Side-chain replacements in a minibinder against ClpS

The target is ClpS from Planctomycetota, an adapter protein of the ATP-dependent Clp protease. The site spans exposed strands, flanked by an acidic loop and a helix bearing arginine and histidine. A 94-residue minibinder covers it with helices 1 and 3 and the loop before helix 3.

Target sequence: MAEVEERTAIRRRPEKGRPEKDSRPKRQPRYNVVLWDDDEHTYEYVIRMMKELFGHPQERGSQIAEQVDKLGKAICLTTTKEHAELKRDQIHAYGRDSLIARCQGSMSATIEPLPE

Starting binder: GAGEPGPGELLLRYYREMMEHMFALMKAFKRLRRNLDEMSDAEVEAAMAEIERLLDELAAYSAMGRLFRPWQLAMNRRKLEAFRRELEERRRRQ

Backbone model:
Amino acid sequence: MAEVEERTAIRRRPEKGRPEKDSRPKRQPRYNVVLWDDDEHTYEYVIRMMKELFGHPQERGSQIAEQVDKLGKAICLTTTKEHAELKRDQIHAYGRDSLIARCQGSMSATIEPLPE
Amino acid sequence: GAGEPGPGELLLRYYREMMEHMFALMKAFKRLRRNLDEMSDAEVEAAMAEIERLLDELAAYSAMGRLFRPWQLAMNRRKLEAFRRELEERRRRQ
Repeated sequence: MAEVEERTAIRRRPEKGRPEKDSRPKRQPRYNVVLWDDDEHTYEYVIRMMKELFGHPQERGSQIAEQVDKLGKAICLTTTKEHAELKRDQIHAYGRDSLIARCQGSMSATIEPLPE
Repeated sequence: GAGEPGPGELLLRYYREMMEHMFALMKAFKRLRRNLDEMSDAEVEAAMAEIERLLDELAAYSAMGRLFRPWQLAMNRRKLEAFRRELEERRRRQ
């Protein structure tokens, strides 16, 4: 009766199949992707950008937009250095907000390392 | 020891200083935009000069490790030029 988890039975428990000998690095240095406030982009622009570039749902995109507005900046993602650089560059390539006539281009983003 | 910072500590110091300049820059632009109508021409000029100083300092971080990308710098300089044109138009209407 018990359909023993055949997946479990034949499924080599992946975690055990690899002997971790040791000095494999457990953590890479992490970096924040930081989005900076300006008066040239709407909340809707930020929410759309967070969804398209980061996969953030509208609720999280709204929280990020609010943090940018109220605190001057927000963290969009914490990840590896190279990935953070890619995401910063994607923000910089995203384009102007067509709803704001004075808008000169994309929002500014930077990366920063987390303390070790 | 003499307490000299090592290379890794120096890099982290540059990240921190760049972030502090970014924060100051964004706040300076925000204050200028929000208060422009209430500011005298002299006050606007002083605010724009401060923003220009911050941008010049941020350019060093672009050169020293690509912490601030050159076209980010150019984009923010265009924002500053837009304020300059706005001030010139305001002066013509006086």

All structures and binding effects described here are computed rather than measured. Each candidate is made from and compared with the reference, the best design so far.

1. What does Q72L do in helix 3, where the binder's Gln72 hydrogen-bonds to the target's His92 and Ala109 backbone? Prediction: Binding is far weaker in silico. No reliable pose emerges, so lost hydrogen bonding is only a possible cause.

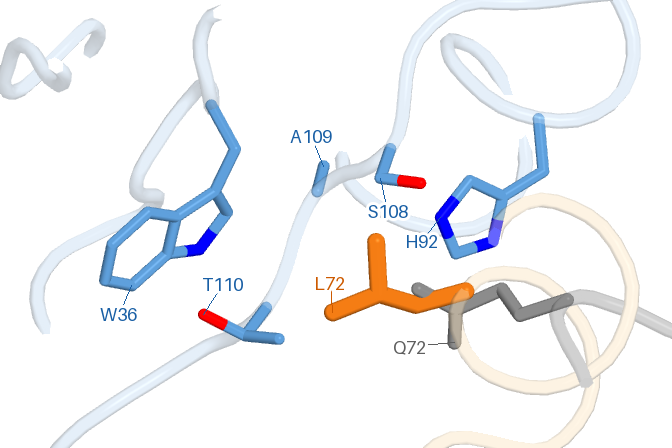
Q72L overlaid on the earlier pose, with the old side chain gray, the new one orange and target residues, including His92 and Ala109, blue. In every panel, a dashed line is a polar contact in that particular model; the text goes by what most predictions agree on, which may be fewer bonds.

2. What if Q72E puts an acid beside the same target residues, His92 and Ala109? Prediction: Computed binding is about the same. Glu72 still rests on His92 and forms a salt bridge with target Arg88, which may offset the lost hydrogen bonds.

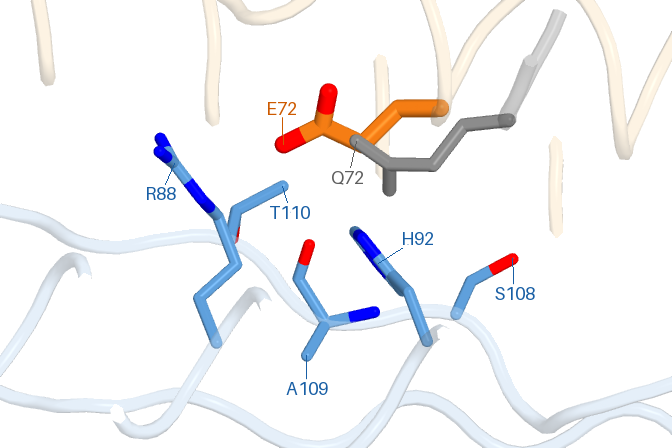
Q72E with target Arg88, His92 and Ala109.

3. How does F23E fare in helix 1, where Phe23 lies against target Trp36? Prediction: The candidate far outperforms the reference in silico and takes its place. Glu23 keeps the Trp36 contact and pairs with target Lys73. An acid probably suits this lysine's surroundings better than a nonpolar ring.

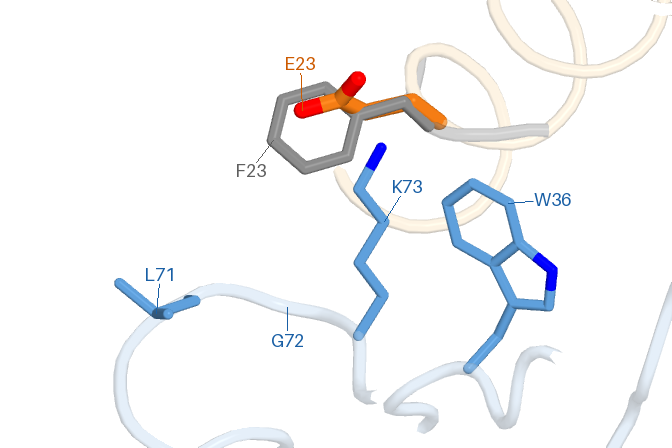
F23E with target Trp36 and Lys73.

4. What follows from W71Q in helix 3, where Trp71 leans on target His92? Prediction: Modelled binding is stronger, and the replacement is carried forward. Gln71 only grazes His92, while binder Gln72 moves its hydrogen bond from target Ala109 to Ser108 and binder Phe68 reaches target Thr110. Removing the bulky ring may let its neighbours settle.

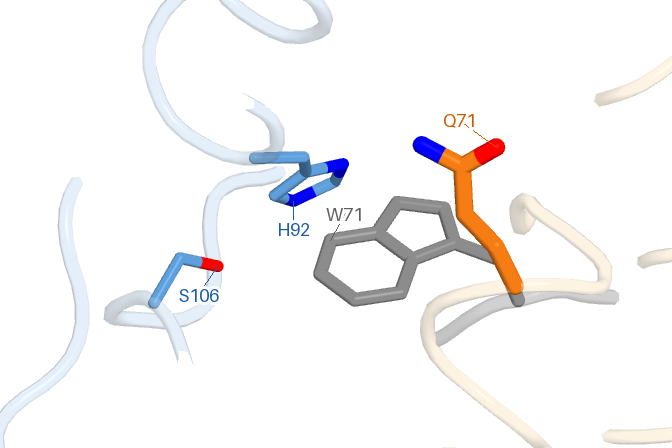
W71Q with target His92 and Ser106.

5. How does Q72L behave in this reference, where Gln72 touches target His92 and hydrogen-bonds to Ser108? Prediction: Computed binding is essentially unchanged. Leu72 packs against both residues, and binder Met75 reaches His92, although the Glu23 salt bridge is lost. The contrast with candidate 1 suggests that leucine's effect depends on the surrounding binder.

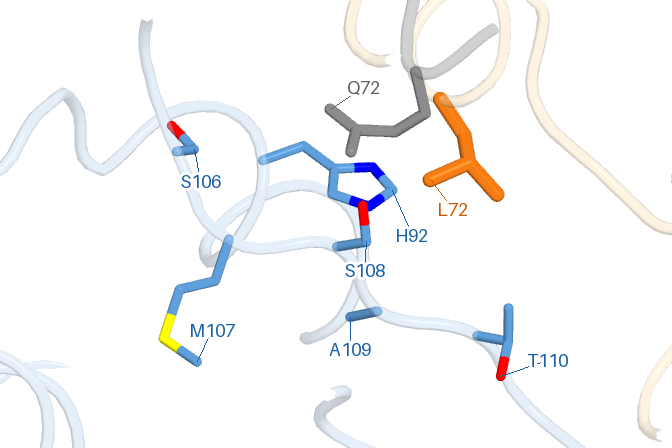
Q72L with target His92 and Ser108.

6. What about Y15L in helix 1, where Tyr15 sits against target Tyr31, Ile111 and Pro113? Prediction: The candidate underperforms in silico by a wide margin. Leu15 retains only Tyr31, probably because it cannot span the patch as a broad ring does.

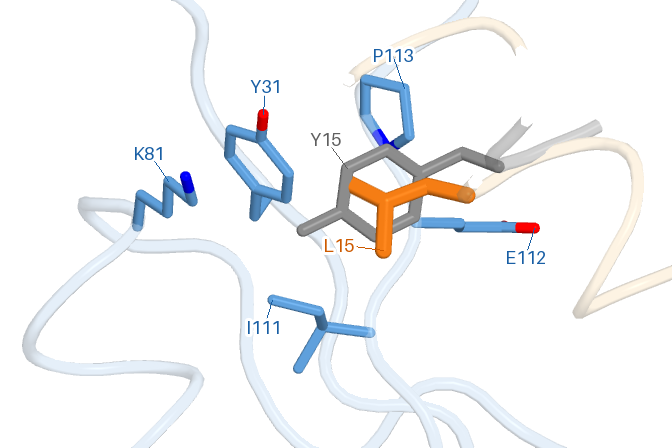
Y15L with target Tyr31, Ile111 and Pro113.

7. Does R69P matter in the binder's loop, where Arg69 pairs with target Asp89 and touches His92 and the like-charged Arg88? Prediction: Modelled binding stays level. Pro69 contacts only Arg88, so relief from repulsion may balance the loss of the Asp89 salt bridge.

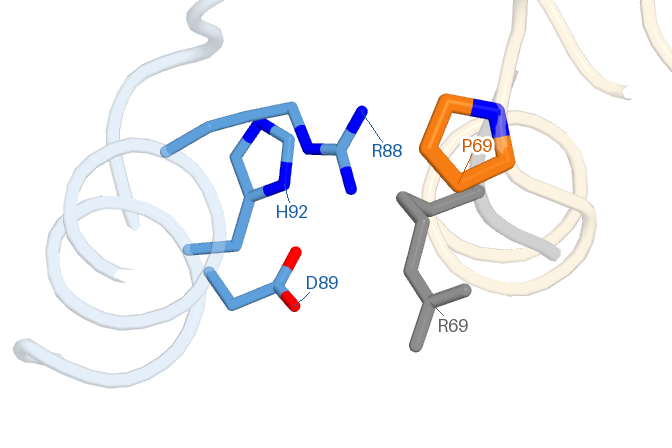
R69P with target Arg88, Asp89 and His92.

8. What comes of Y15F+F68Y, given that Tyr15 covers target Tyr31, Ile111 and Pro113, and the binder's loop residue Phe68 meets target Thr110? Prediction: The pair roughly matches the reference in silico. Phe15 keeps all three partners, while Tyr68 has no lasting contact. The ring at position 15 appears to matter more than its hydroxyl.

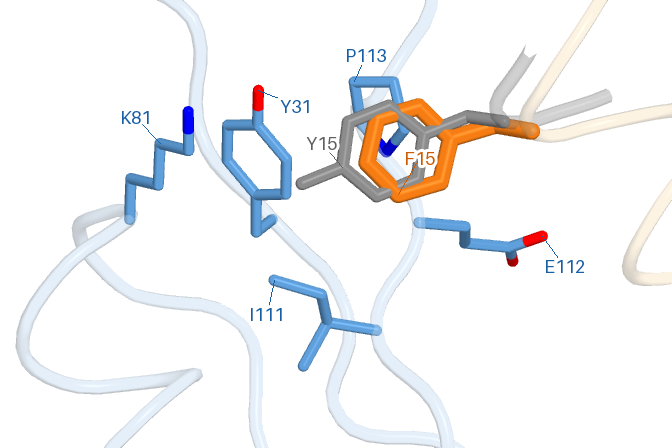
Y15F with target Tyr31, Ile111 and Pro113.

9. And F68Y alone, altering the ring that touches target Thr110? Prediction: Computed binding hardly moves. Tyr68 makes no persistent contact, suggesting that this packing is dispensable and that Y15F is itself neutral in candidate 8.

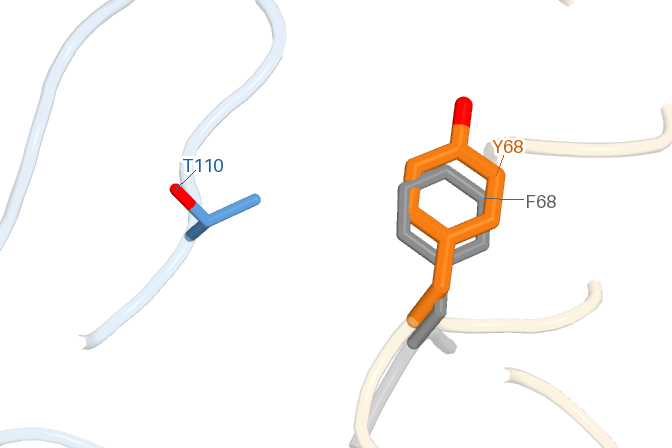
F68Y with target Thr110.

10. How does M18N+N76L fare, when Met18 in helix 1 rests on target Thr110 and Asn76 in helix 3 skims target Ser108? Prediction: Modelled binding is comparable. Asn18 has no stable partner, and Leu76 remains marginal. New contacts, including a hydrogen bond from the binder's Leu67 backbone to target Arg88, may offset losses that include the Glu23 salt bridge.

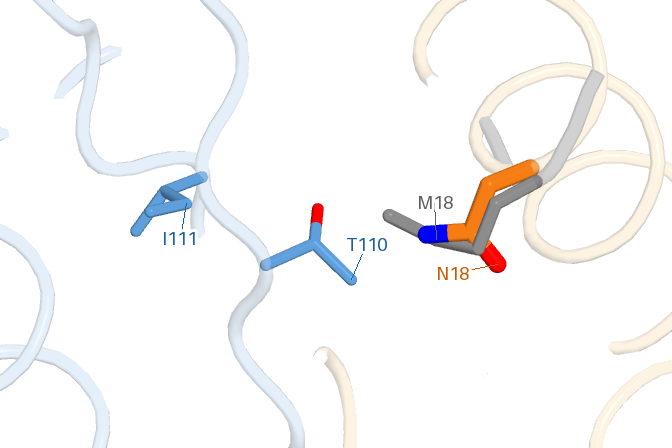
M18N with target Thr110 and Ile111.

11. What does R78N do in helix 3, where Arg78 brushes target Gln104? Prediction: There is no clear change in silico. Asn78 touches Gln104 just as lightly, so neither side chain seems to contribute much.

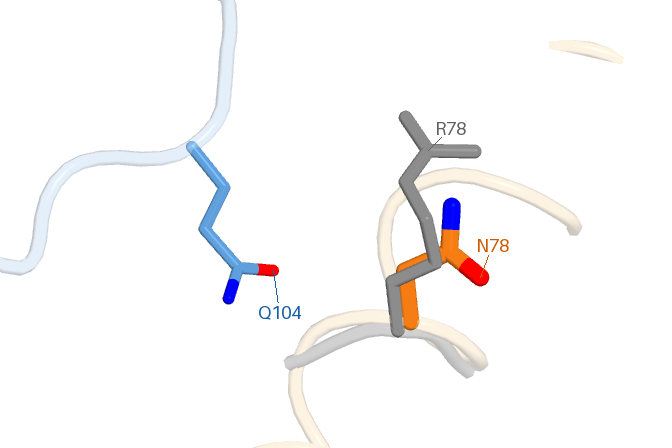
R78N with target Gln104.

12. What happens with M19Q in helix 1, where Met19 lies across target Val34, Trp36 and Glu112? Prediction: Computed binding holds steady. Gln19 hydrogen-bonds to target Thr110 and Glu112, plausibly an even trade for the nonpolar contacts with Val34 and Trp36.

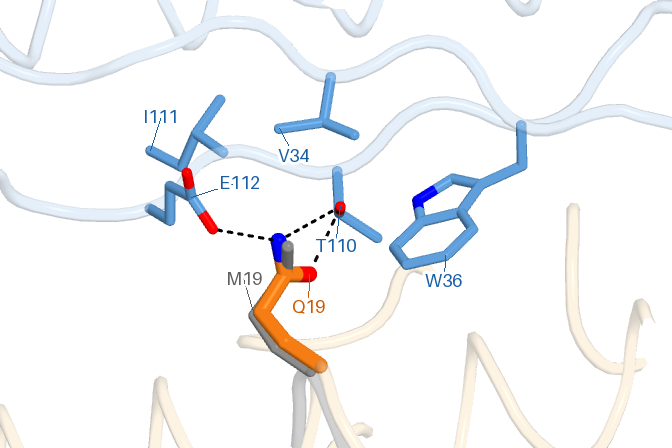
M19Q with target Val34, Trp36, Thr110 and Glu112.

13. What does R69P+Q72L yield, replacing the arginine beside target Arg88, Asp89 and His92 and the glutamine beside His92 and Ser108? Prediction: The pair outperforms in silico and becomes the reference. Pro69 rests against Arg88, and Leu72 against His92 and Ser108. Binder Met75 gains His92, and binder Asn76 hydrogen-bonds to Ser108. Each replacement is neutral alone in this background, so the gain belongs to the combination. Perhaps a stiffer loop helps seat the leucine.

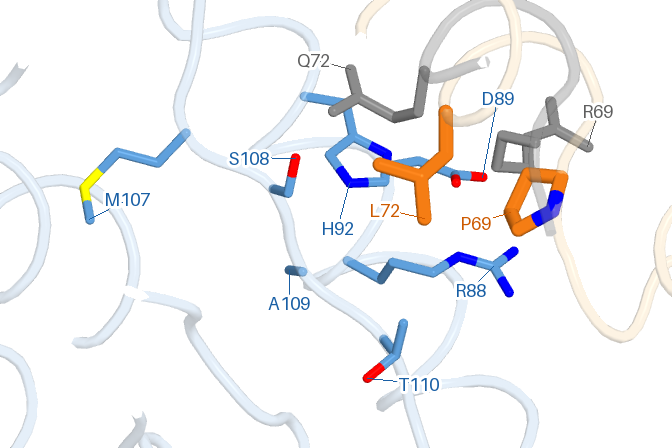
R69P+Q72L with target Arg88, Asp89, His92 and Ser108.

14. What about Y15I+R33K in helix 1, where Tyr15 covers target Tyr31, Ile111 and Pro113, and Arg33 adjoins the target's like-charged Arg102? Prediction: Modelled binding is weaker. Ile15 touches only target Glu112 and Pro113. Lys33 hydrogen-bonds to the target's Asp39 backbone but stays near Arg102. Losing the ring is the likelier cause, given candidate 6, though neither replacement is tested alone.

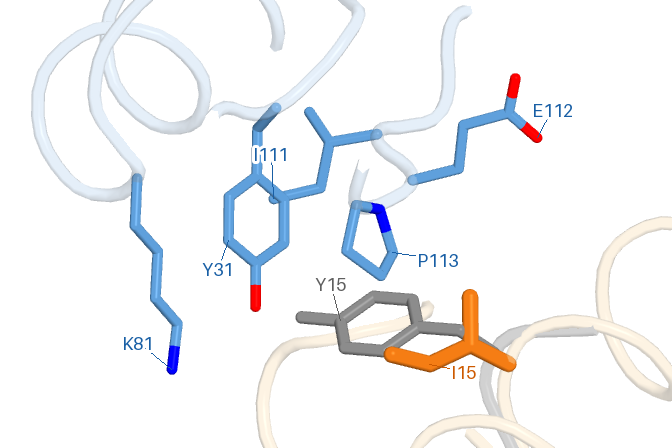
Y15I with target Tyr31, Ile111, Glu112 and Pro113.

15. How does K79R fare in helix 3, where Lys79 scarcely reaches target Asp38 and Glu40? Prediction: The candidate is about even with the reference in silico. Arg79 forms salt bridges with both acids, so the contacts do not explain the lack of gain.

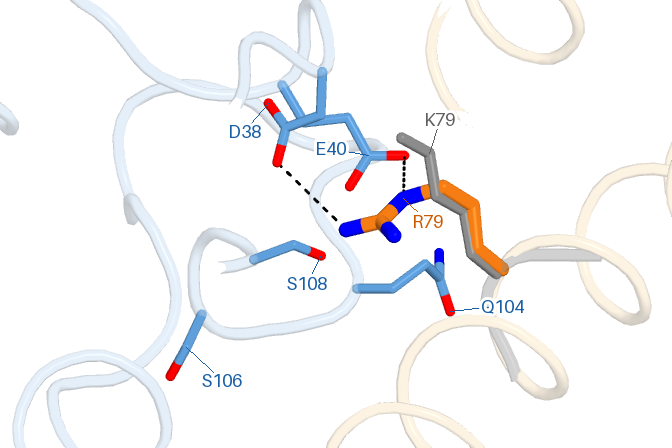
K79R with target Asp38 and Glu40.

16. What follows from A82N in helix 3, where Ala82 grazes target Gln104? Prediction: Computed binding is similar. Asn82 also makes only glancing contact, probably because it sits at the rim of the interface.

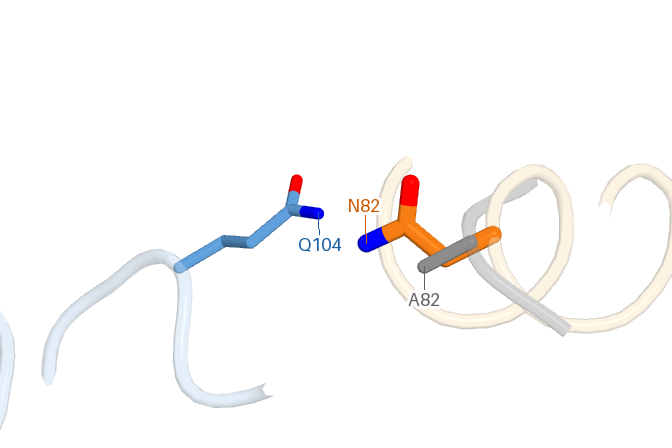
A82N with target Gln104.

17. What does R78K do, shortening the side chain that brushes target Gln104? Prediction: Modelled binding is much the same. Lys78 remains peripheral, consistent with the tolerance for asparagine here.

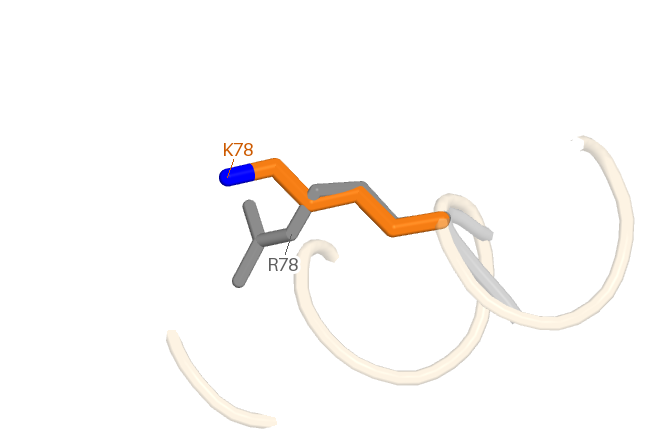
R78K with the old binder overlaid on the new pose and no target residue near enough to draw.

The best design overall is candidate 13, which carries F23E+R69P+W71Q+Q72L. Its predicted binding is far stronger than that of the start, and its interface is modelled with confidence.

Final binder: GAGEPGPGELLLRYYREMMEHMEALMKAFKRLRRNLDEMSDAEVEAAMAEIERLLDELAAYSAMGRLFPPQLLAMNRRKLEAFRRELEERRRRQ

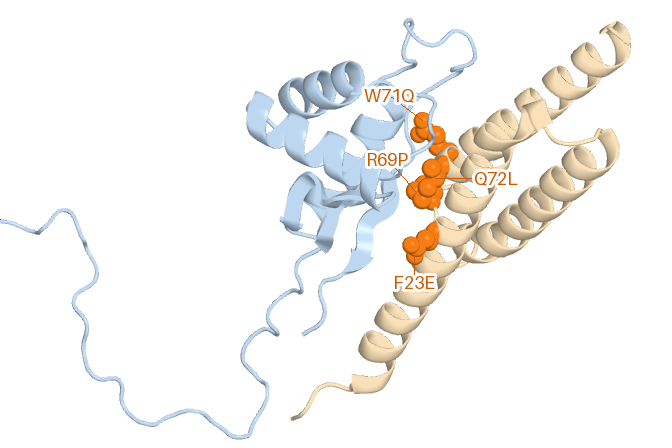
The final complex, with the target pale blue, the binder pale orange and side chains that differ from the start as orange spheres.

What does this target want from a binder? On helix 1, the predictions favor an aromatic ring at position 15, tyrosine or phenylalanine, against target Tyr31, Ile111 and Pro113. They also favor glutamate over phenylalanine at 23, beside target Trp36 and Lys73, although some candidates lose its salt bridge at no net cost. Binder methionines 18, 19, 22 and 26 cover the surface around target Trp36 and Thr110, with polar replacements tolerated at 18 and 19. Binder Lys30 and Arg34, never varied, pair with target Asp37 and Asp39.

Around target Arg88, His92 and Ser108, the predictions favor glutamine over tryptophan at binder position 71, and proline at 69 together with leucine at 72. The replacements tried at 68, 78, 79 and 82 make little difference. The predictions argue against an aliphatic side chain at 15, and against introducing Leu72 alone into a binder that still carries Phe23 and Trp71.